The target is the hemerythrin HHE cation-binding domain protein from Leptospira.

Target sequence: MQSEIYKRQNAGLKRLALELTRILRTESVEKRVSEVIDILASINAKFSEHIMTESNLILFEILPEIELRSTEFGFCERSSRNELKNQIRKYVTNWSLPSKILEKPESFVEDSNELVESLLLRLQKETDLLFPILGDPMLVSSEKI

Starting binder sequence: MKLEPTPEEAELIAQLSPEQQAIVAEIEEEVEKLGGKDPKGYLEAAFAKHDISNDFADTVLTILVGLIIRMRQ

All structures and effects on binding described here are computed, not measured.

## Mutant 1

The binder substitutions V65->Q/R70->Y are expected to hurt. Neither the starting design nor this mutant docks in a reliable orientation, so contacts cannot explain the difference.

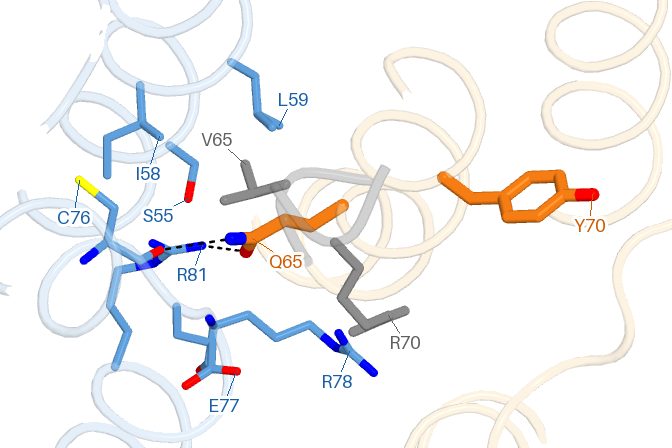
V65->Q/R70->Y near target S55, I58, L59 and E77, with old side chains in gray, new ones in orange and target residues in blue. Here and below, any dashes link polar atoms that lie close in one sampled model; the description keeps to bonds found in a majority of the models.

## Mutant 2

With V65->I/R72->K, predicted affinity rises, and a defined binding mode emerges. In the binder's fourth helix, I65 rests against target S55, I58 and L59, while K72 lies along target L63 and hydrogen-bonds to its backbone. Isoleucine's extra carbon may fill this largely nonpolar patch better than valine, although either substitution could be responsible. Both are carried forward.

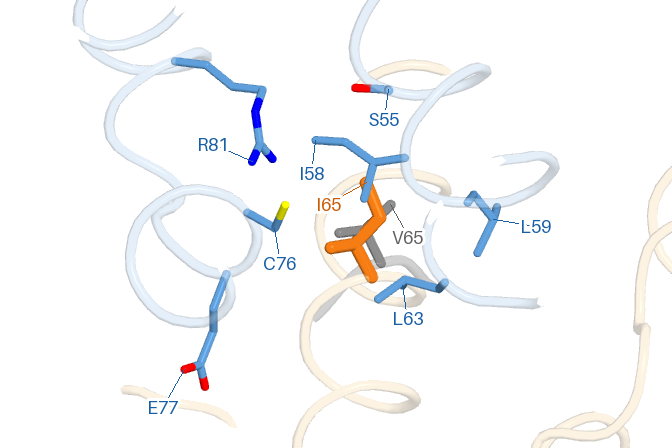
V65->I beside target S55, I58 and L59.

## Mutant 3

A57->G/I69->K lowers predicted affinity relative to mutant 2, and the docking becomes uncertain. Binder A57 only grazes target M52, but I69 nestles among target L63, F73, C76 and E77. A charge probably suits that mostly hydrophobic site poorly, and glycine may also loosen the helix.

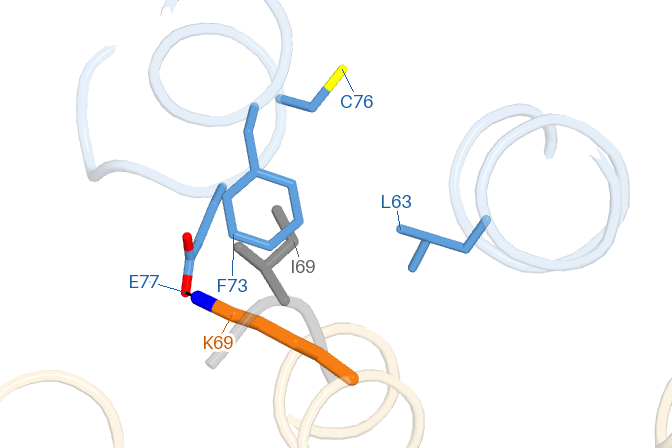
I69->K beside target L63, F73, C76 and E77.

## Mutant 4

K40->E leaves predicted affinity essentially unchanged. Either residue, in the binder's third helix, leans on target F60, which suggests that the carbon stem matters more than the charge. Binder L43 and L64 lose contact with target L59. Mutant 2 remains the best design so far.

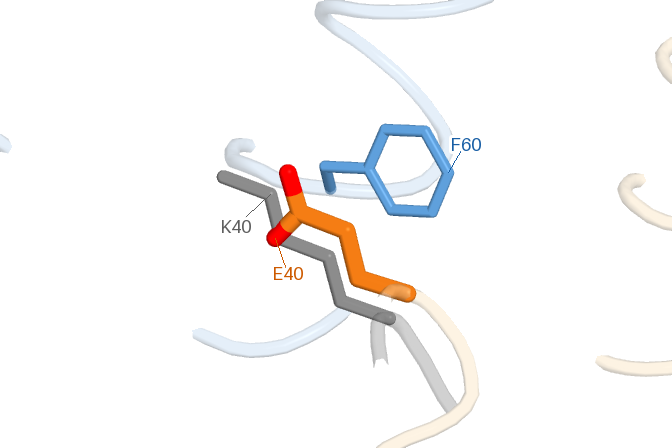
K40->E beside target F60.

## Mutant 5

Predicted affinity falls sharply with L12->P/D55->N/I69->K/R70->L, and no dependable complex is modelled. The mutant removes the charges behind two salt bridges, binder D55 to target K85 and binder R70 to target E77, and again places lysine at the hydrophobic site of I69. Proline may also distort the first helix, where L12 brushes target S79 and N82. These effects cannot be separated.

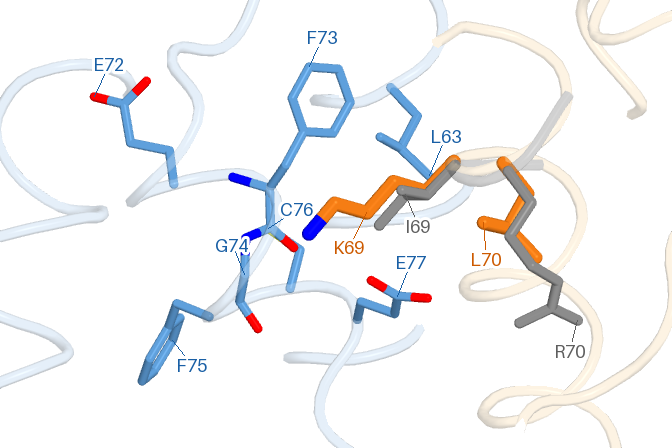
I69->K/R70->L laid onto the earlier design's pose, near target L63, F73, C76 and E77.

## Mutant 6

L12->D/P39->L/K40->E/G66->D is expected to help. Binder L12 and G66 make only marginal contacts, whereas both new aspartates form salt bridges with target R78. Binder E9 and T62 also come to rest on R78, and E9 no longer sits close to the like-charged target E77, though T62 loses a hydrogen bond to target N82. On the binder, L39 just reaches target L59 and F60, and E40 stays on F60.

Pairing acids with the arginine is a plausible source of the gain, but is not tested separately. All four substitutions are kept.

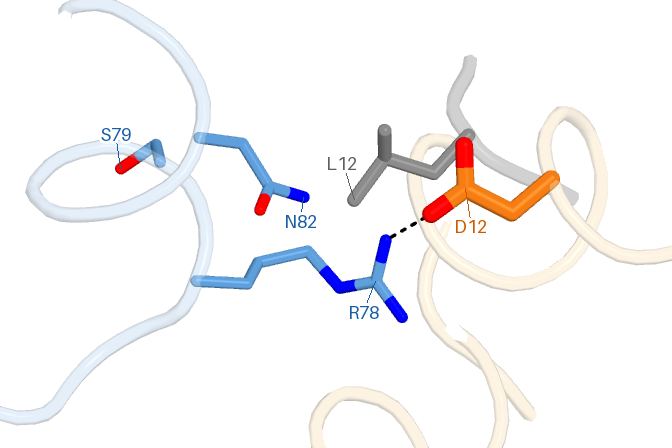
L12->D beside target R78, S79 and N82.

## Mutant 7

Predicted affinity increases with I68->V. The smaller side chain retains the contact with target L63, and binder L39 now settles firmly on target L59 and F60, while binder E9 leaves target R78. Trimming one carbon may let the nonpolar surfaces seat more closely. This becomes the best design so far.

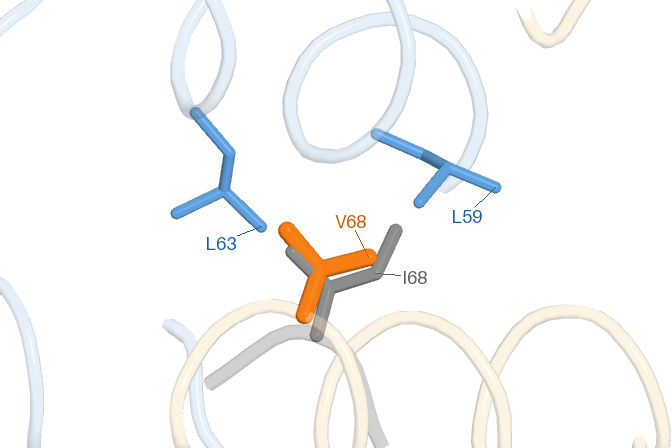
I68->V beside target L59 and L63.

## Mutant 8

D58->W/K72->W is expected to hurt. Binder W58 spreads over target I51, R81, N82 and K85, but gives up the aspartate's salt bridge with K85. Binder W72 scarcely reaches target L63 and lacks the lysine's hydrogen bond to its backbone. The added aromatic surface apparently does not repay these losses.

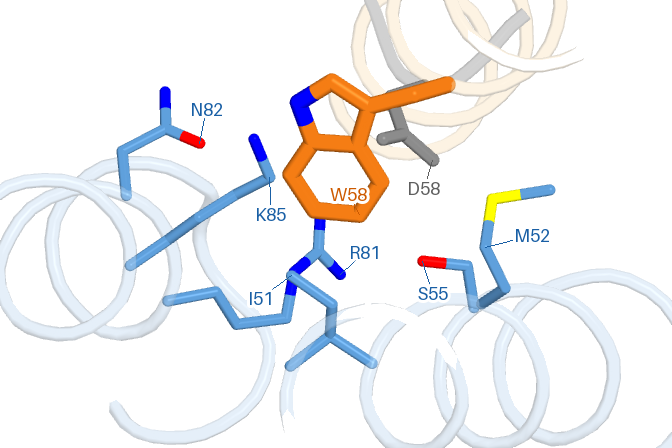
D58->W beside target I51, R81, N82 and K85.

## Mutant 9

For I65->F/K72->W, predicted affinity decreases steeply, and the binder can no longer be placed with confidence. Its K72 hydrogen bond is again removed, and a rigid ring may be too large for the space that I65 occupies against target S55, I58 and L59. Mutant 8 stays docked with W72, which casts suspicion on F65 without isolating it.

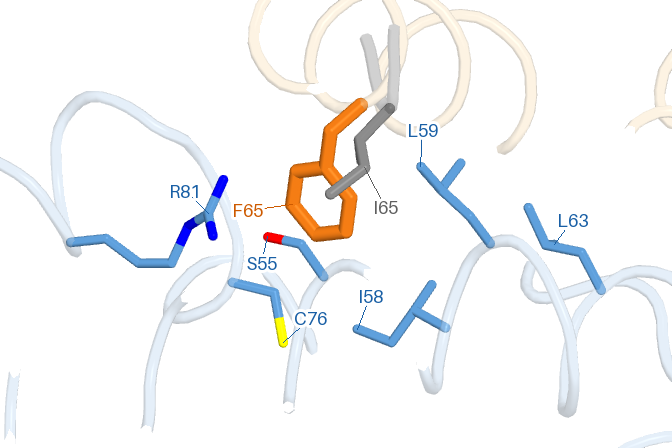
I65->F beside target S55, I58 and L59.

## Mutant 10

L43->F/K72->T brings a large fall in predicted affinity. Binder F43 contacts target F60 as leucine does, and binder L61 gains a contact with target M52. The short T72, however, keeps no lasting hold on the target. Losing the lysine's grip on target L63 is the likelier cause, though the bulkier F43 may contribute.

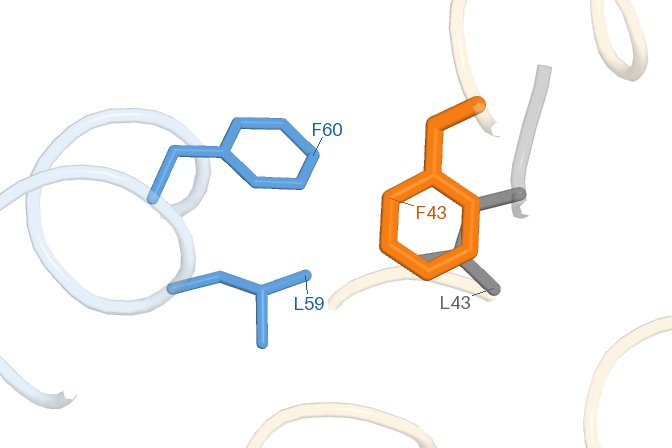
L43->F beside target L59 and F60.

## Mutant 11

Predicted affinity falls with E8->Q/L39->R. Binder Q8 preserves the backbone hydrogen bond to target R78 and adds contact with it, but has no negative charge. Binder R39 only skims target F60, whereas leucine covers both L59 and F60. Arginine is probably a poor match for this hydrophobic pair.

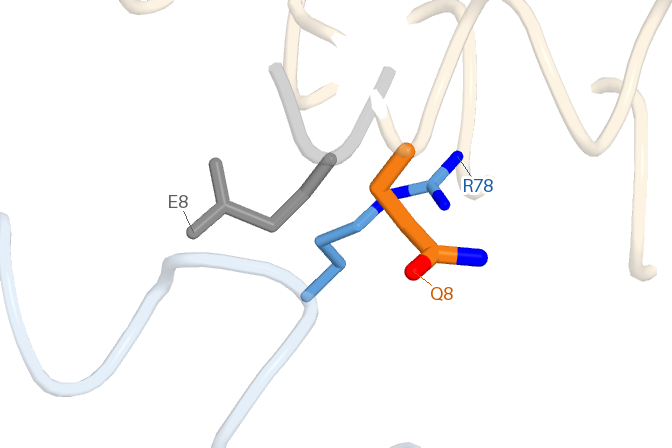
E8->Q beside target R78.

## Mutant 12

I65->M is expected to hurt considerably. Methionine keeps the contacts with target S55, I58 and L59 and extends to R81. Elsewhere, binder E8 and A57 gain contacts with target R78 and M52, respectively, while binder L39 loses target L59. These changes hardly explain so large a drop, but the compact, branched isoleucine may fit better than a long, flexible chain.

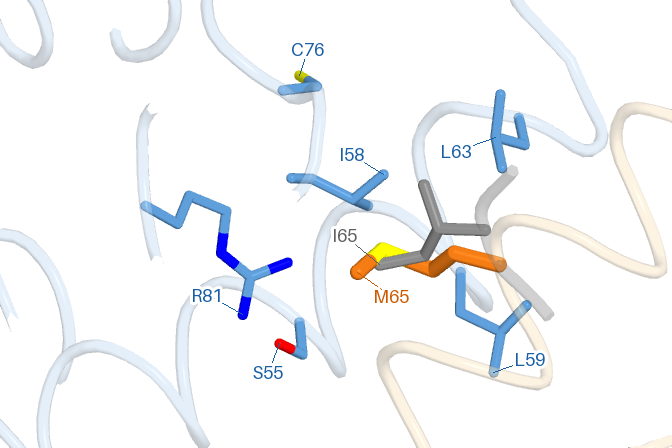
I65->M beside target S55, I58, L59 and R81.

## Mutant 13

With L61->K/T62->D, predicted affinity increases over mutant 7. Binder L61 contacts target S55, whereas K61 stretches across target L59 and F60 and hydrogen-bonds to N56. Binder D62 keeps the threonine's contact with target R78, and adds a hydrogen bond to S55 and a salt bridge with R81. Both residues seem well matched to the polar border of the hydrophobic patch, even though binder D58 loses its salt bridge with target K85. The pair is carried forward.

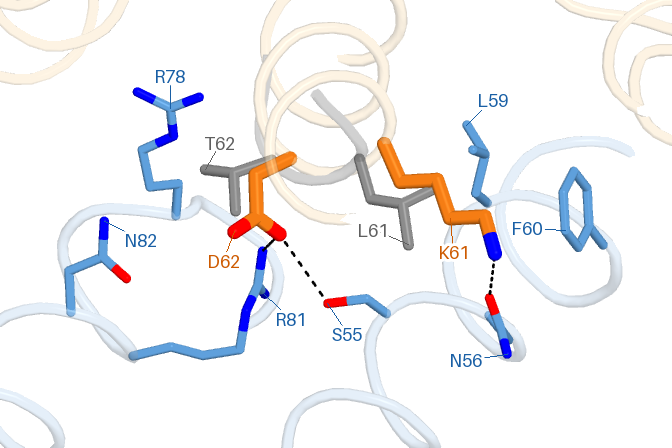
L61->K/T62->D among target S55, N56, L59, F60, R78 and R81.

## Mutant 14

D62->W/V68->F decreases predicted affinity, and the binder shifts on the target. Its W62 lies against target E54, S55, I58, C76 and R81 without the aspartate's hydrogen bond or salt bridge, and its F68 contacts target L59 instead of L63. Binder D66 lets go of target R78, and binder I69 of target L63. New contacts form, including binder D55 with target K85, but the two large rings probably push the helix out of its favored seat.

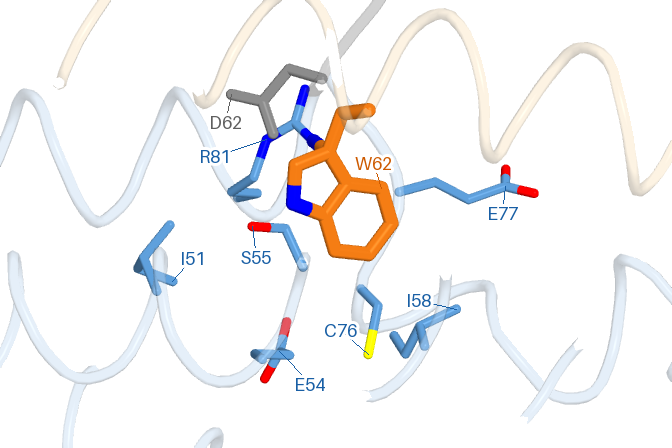
D62->W beside target E54, S55, I58, C76 and R81.

## Mutant 15

Predicted affinity rises with M1->S/I52->A. Both positions lie in binder loops and have no persistent contact with the target before or after, so the interface does not explain the gain. Both substitutions are retained.

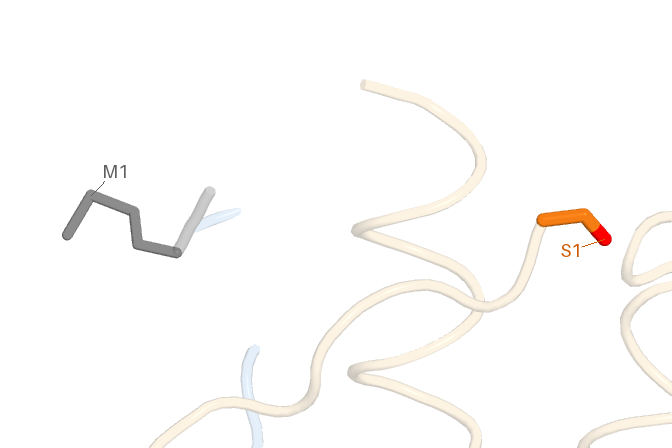
M1->S, with the old binder laid onto the new pose and no target residue close enough to draw.

## Mutant 16

V24->A/E28->R is expected to make little difference. Both positions, in the binder's second helix, stay clear of the target. Binder E8 gains a close contact with target R78 as binder D12 loses one. Mutant 15 is still the best design so far.

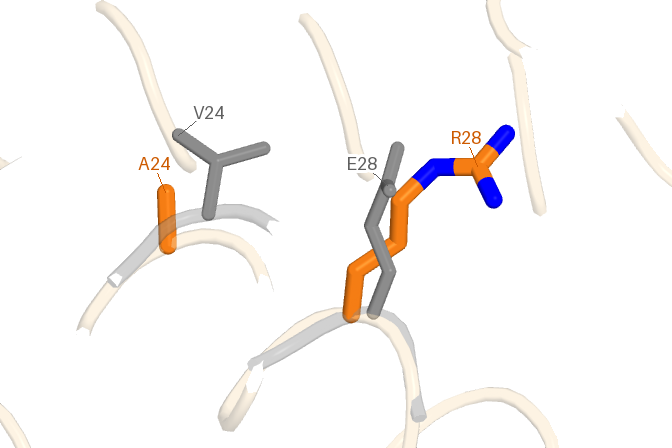
V24->A/E28->R, with no target residue close enough to draw.

## Mutant 17

With E8->Q/E40->M/L43->I/K72->A, predicted affinity falls substantially, and the docking is no longer reliable. All four are interface positions: binder E8 contacts target S79, E40 and L43 contact target F60, and K72 holds target L63 and F73. Alanine cannot replace the lysine's reach or hydrogen bond, which fits the other replacements of K72, but the remaining substitutions may share the blame.

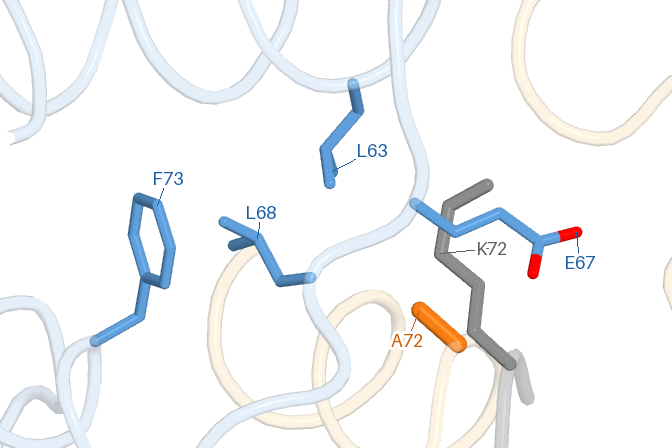
K72->A beside target L63 and F73.

## Mutant 18

V24->A alone is expected to hurt. Neither side chain engages the target, so contacts offer no explanation. The smaller residue might weaken the binder's own packing, in which case E28->R would have to offset this in mutant 16.

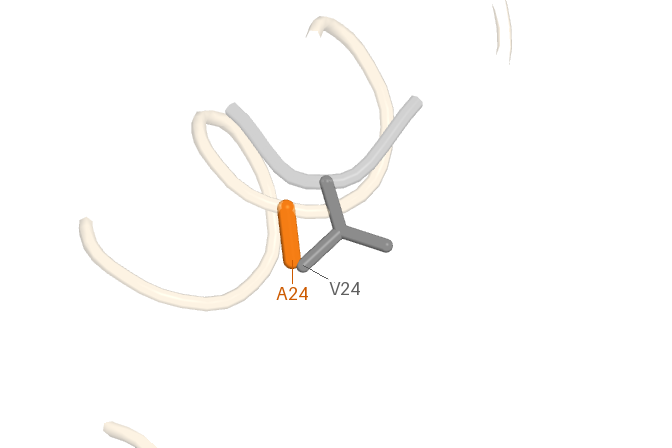
V24->A, with no target residue close enough to draw.

## The best design and what the target favors

Mutant 15 is the best design overall, with a confidently modelled interface and a predicted affinity far above that of the start. It combines the substitutions of mutants 2, 6, 7, 13 and 15.

Final binder sequence: SKLEPTPEEAEDIAQLSPEQQAIVAEIEEEVEKLGGKDLEGYLEAAFAKHDASNDFADTVKDILIDLVIRMKQ

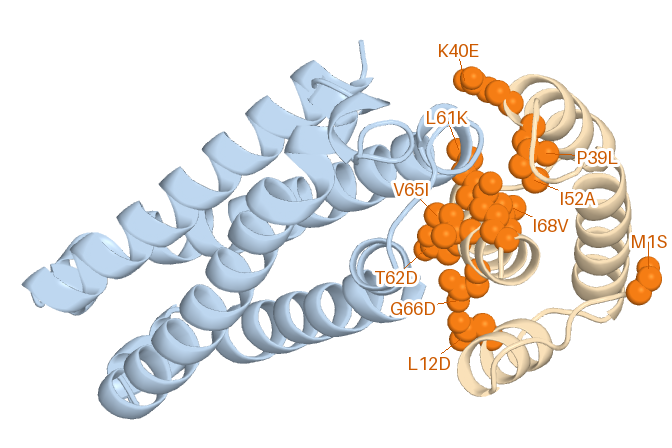
The whole final complex, with the target in pale blue, the binder in pale orange and side chains that differ from the start as orange spheres.

The predictions favor a binder whose fourth helix presents modest aliphatic side chains: L64 on target L59, I65 on target S55, I58 and L59, V68 on target L63, and I69 among target L63, F73, C76 and E77. Single substitutions support isoleucine over methionine at 65 and valine over isoleucine at 68. From the third helix, binder L39, L43 and E40 cover target F60, and position 40 tolerates either charge.

Around this core, the favored designs place acids (binder D12, D62 and D66) against target R78 and R81. They also use long lysines that both pack and hydrogen-bond: binder K61 to target N56, and binder K72 to the backbone of target L63.

The predictions disfavor aromatic rings at binder positions 58, 62, 65 and 68, positive charges at 39 and 69, and replacement of K72, although each was tested only alongside other substitutions. More contact does not by itself raise predicted affinity, and positions away from the interface, such as binder V24, can still matter.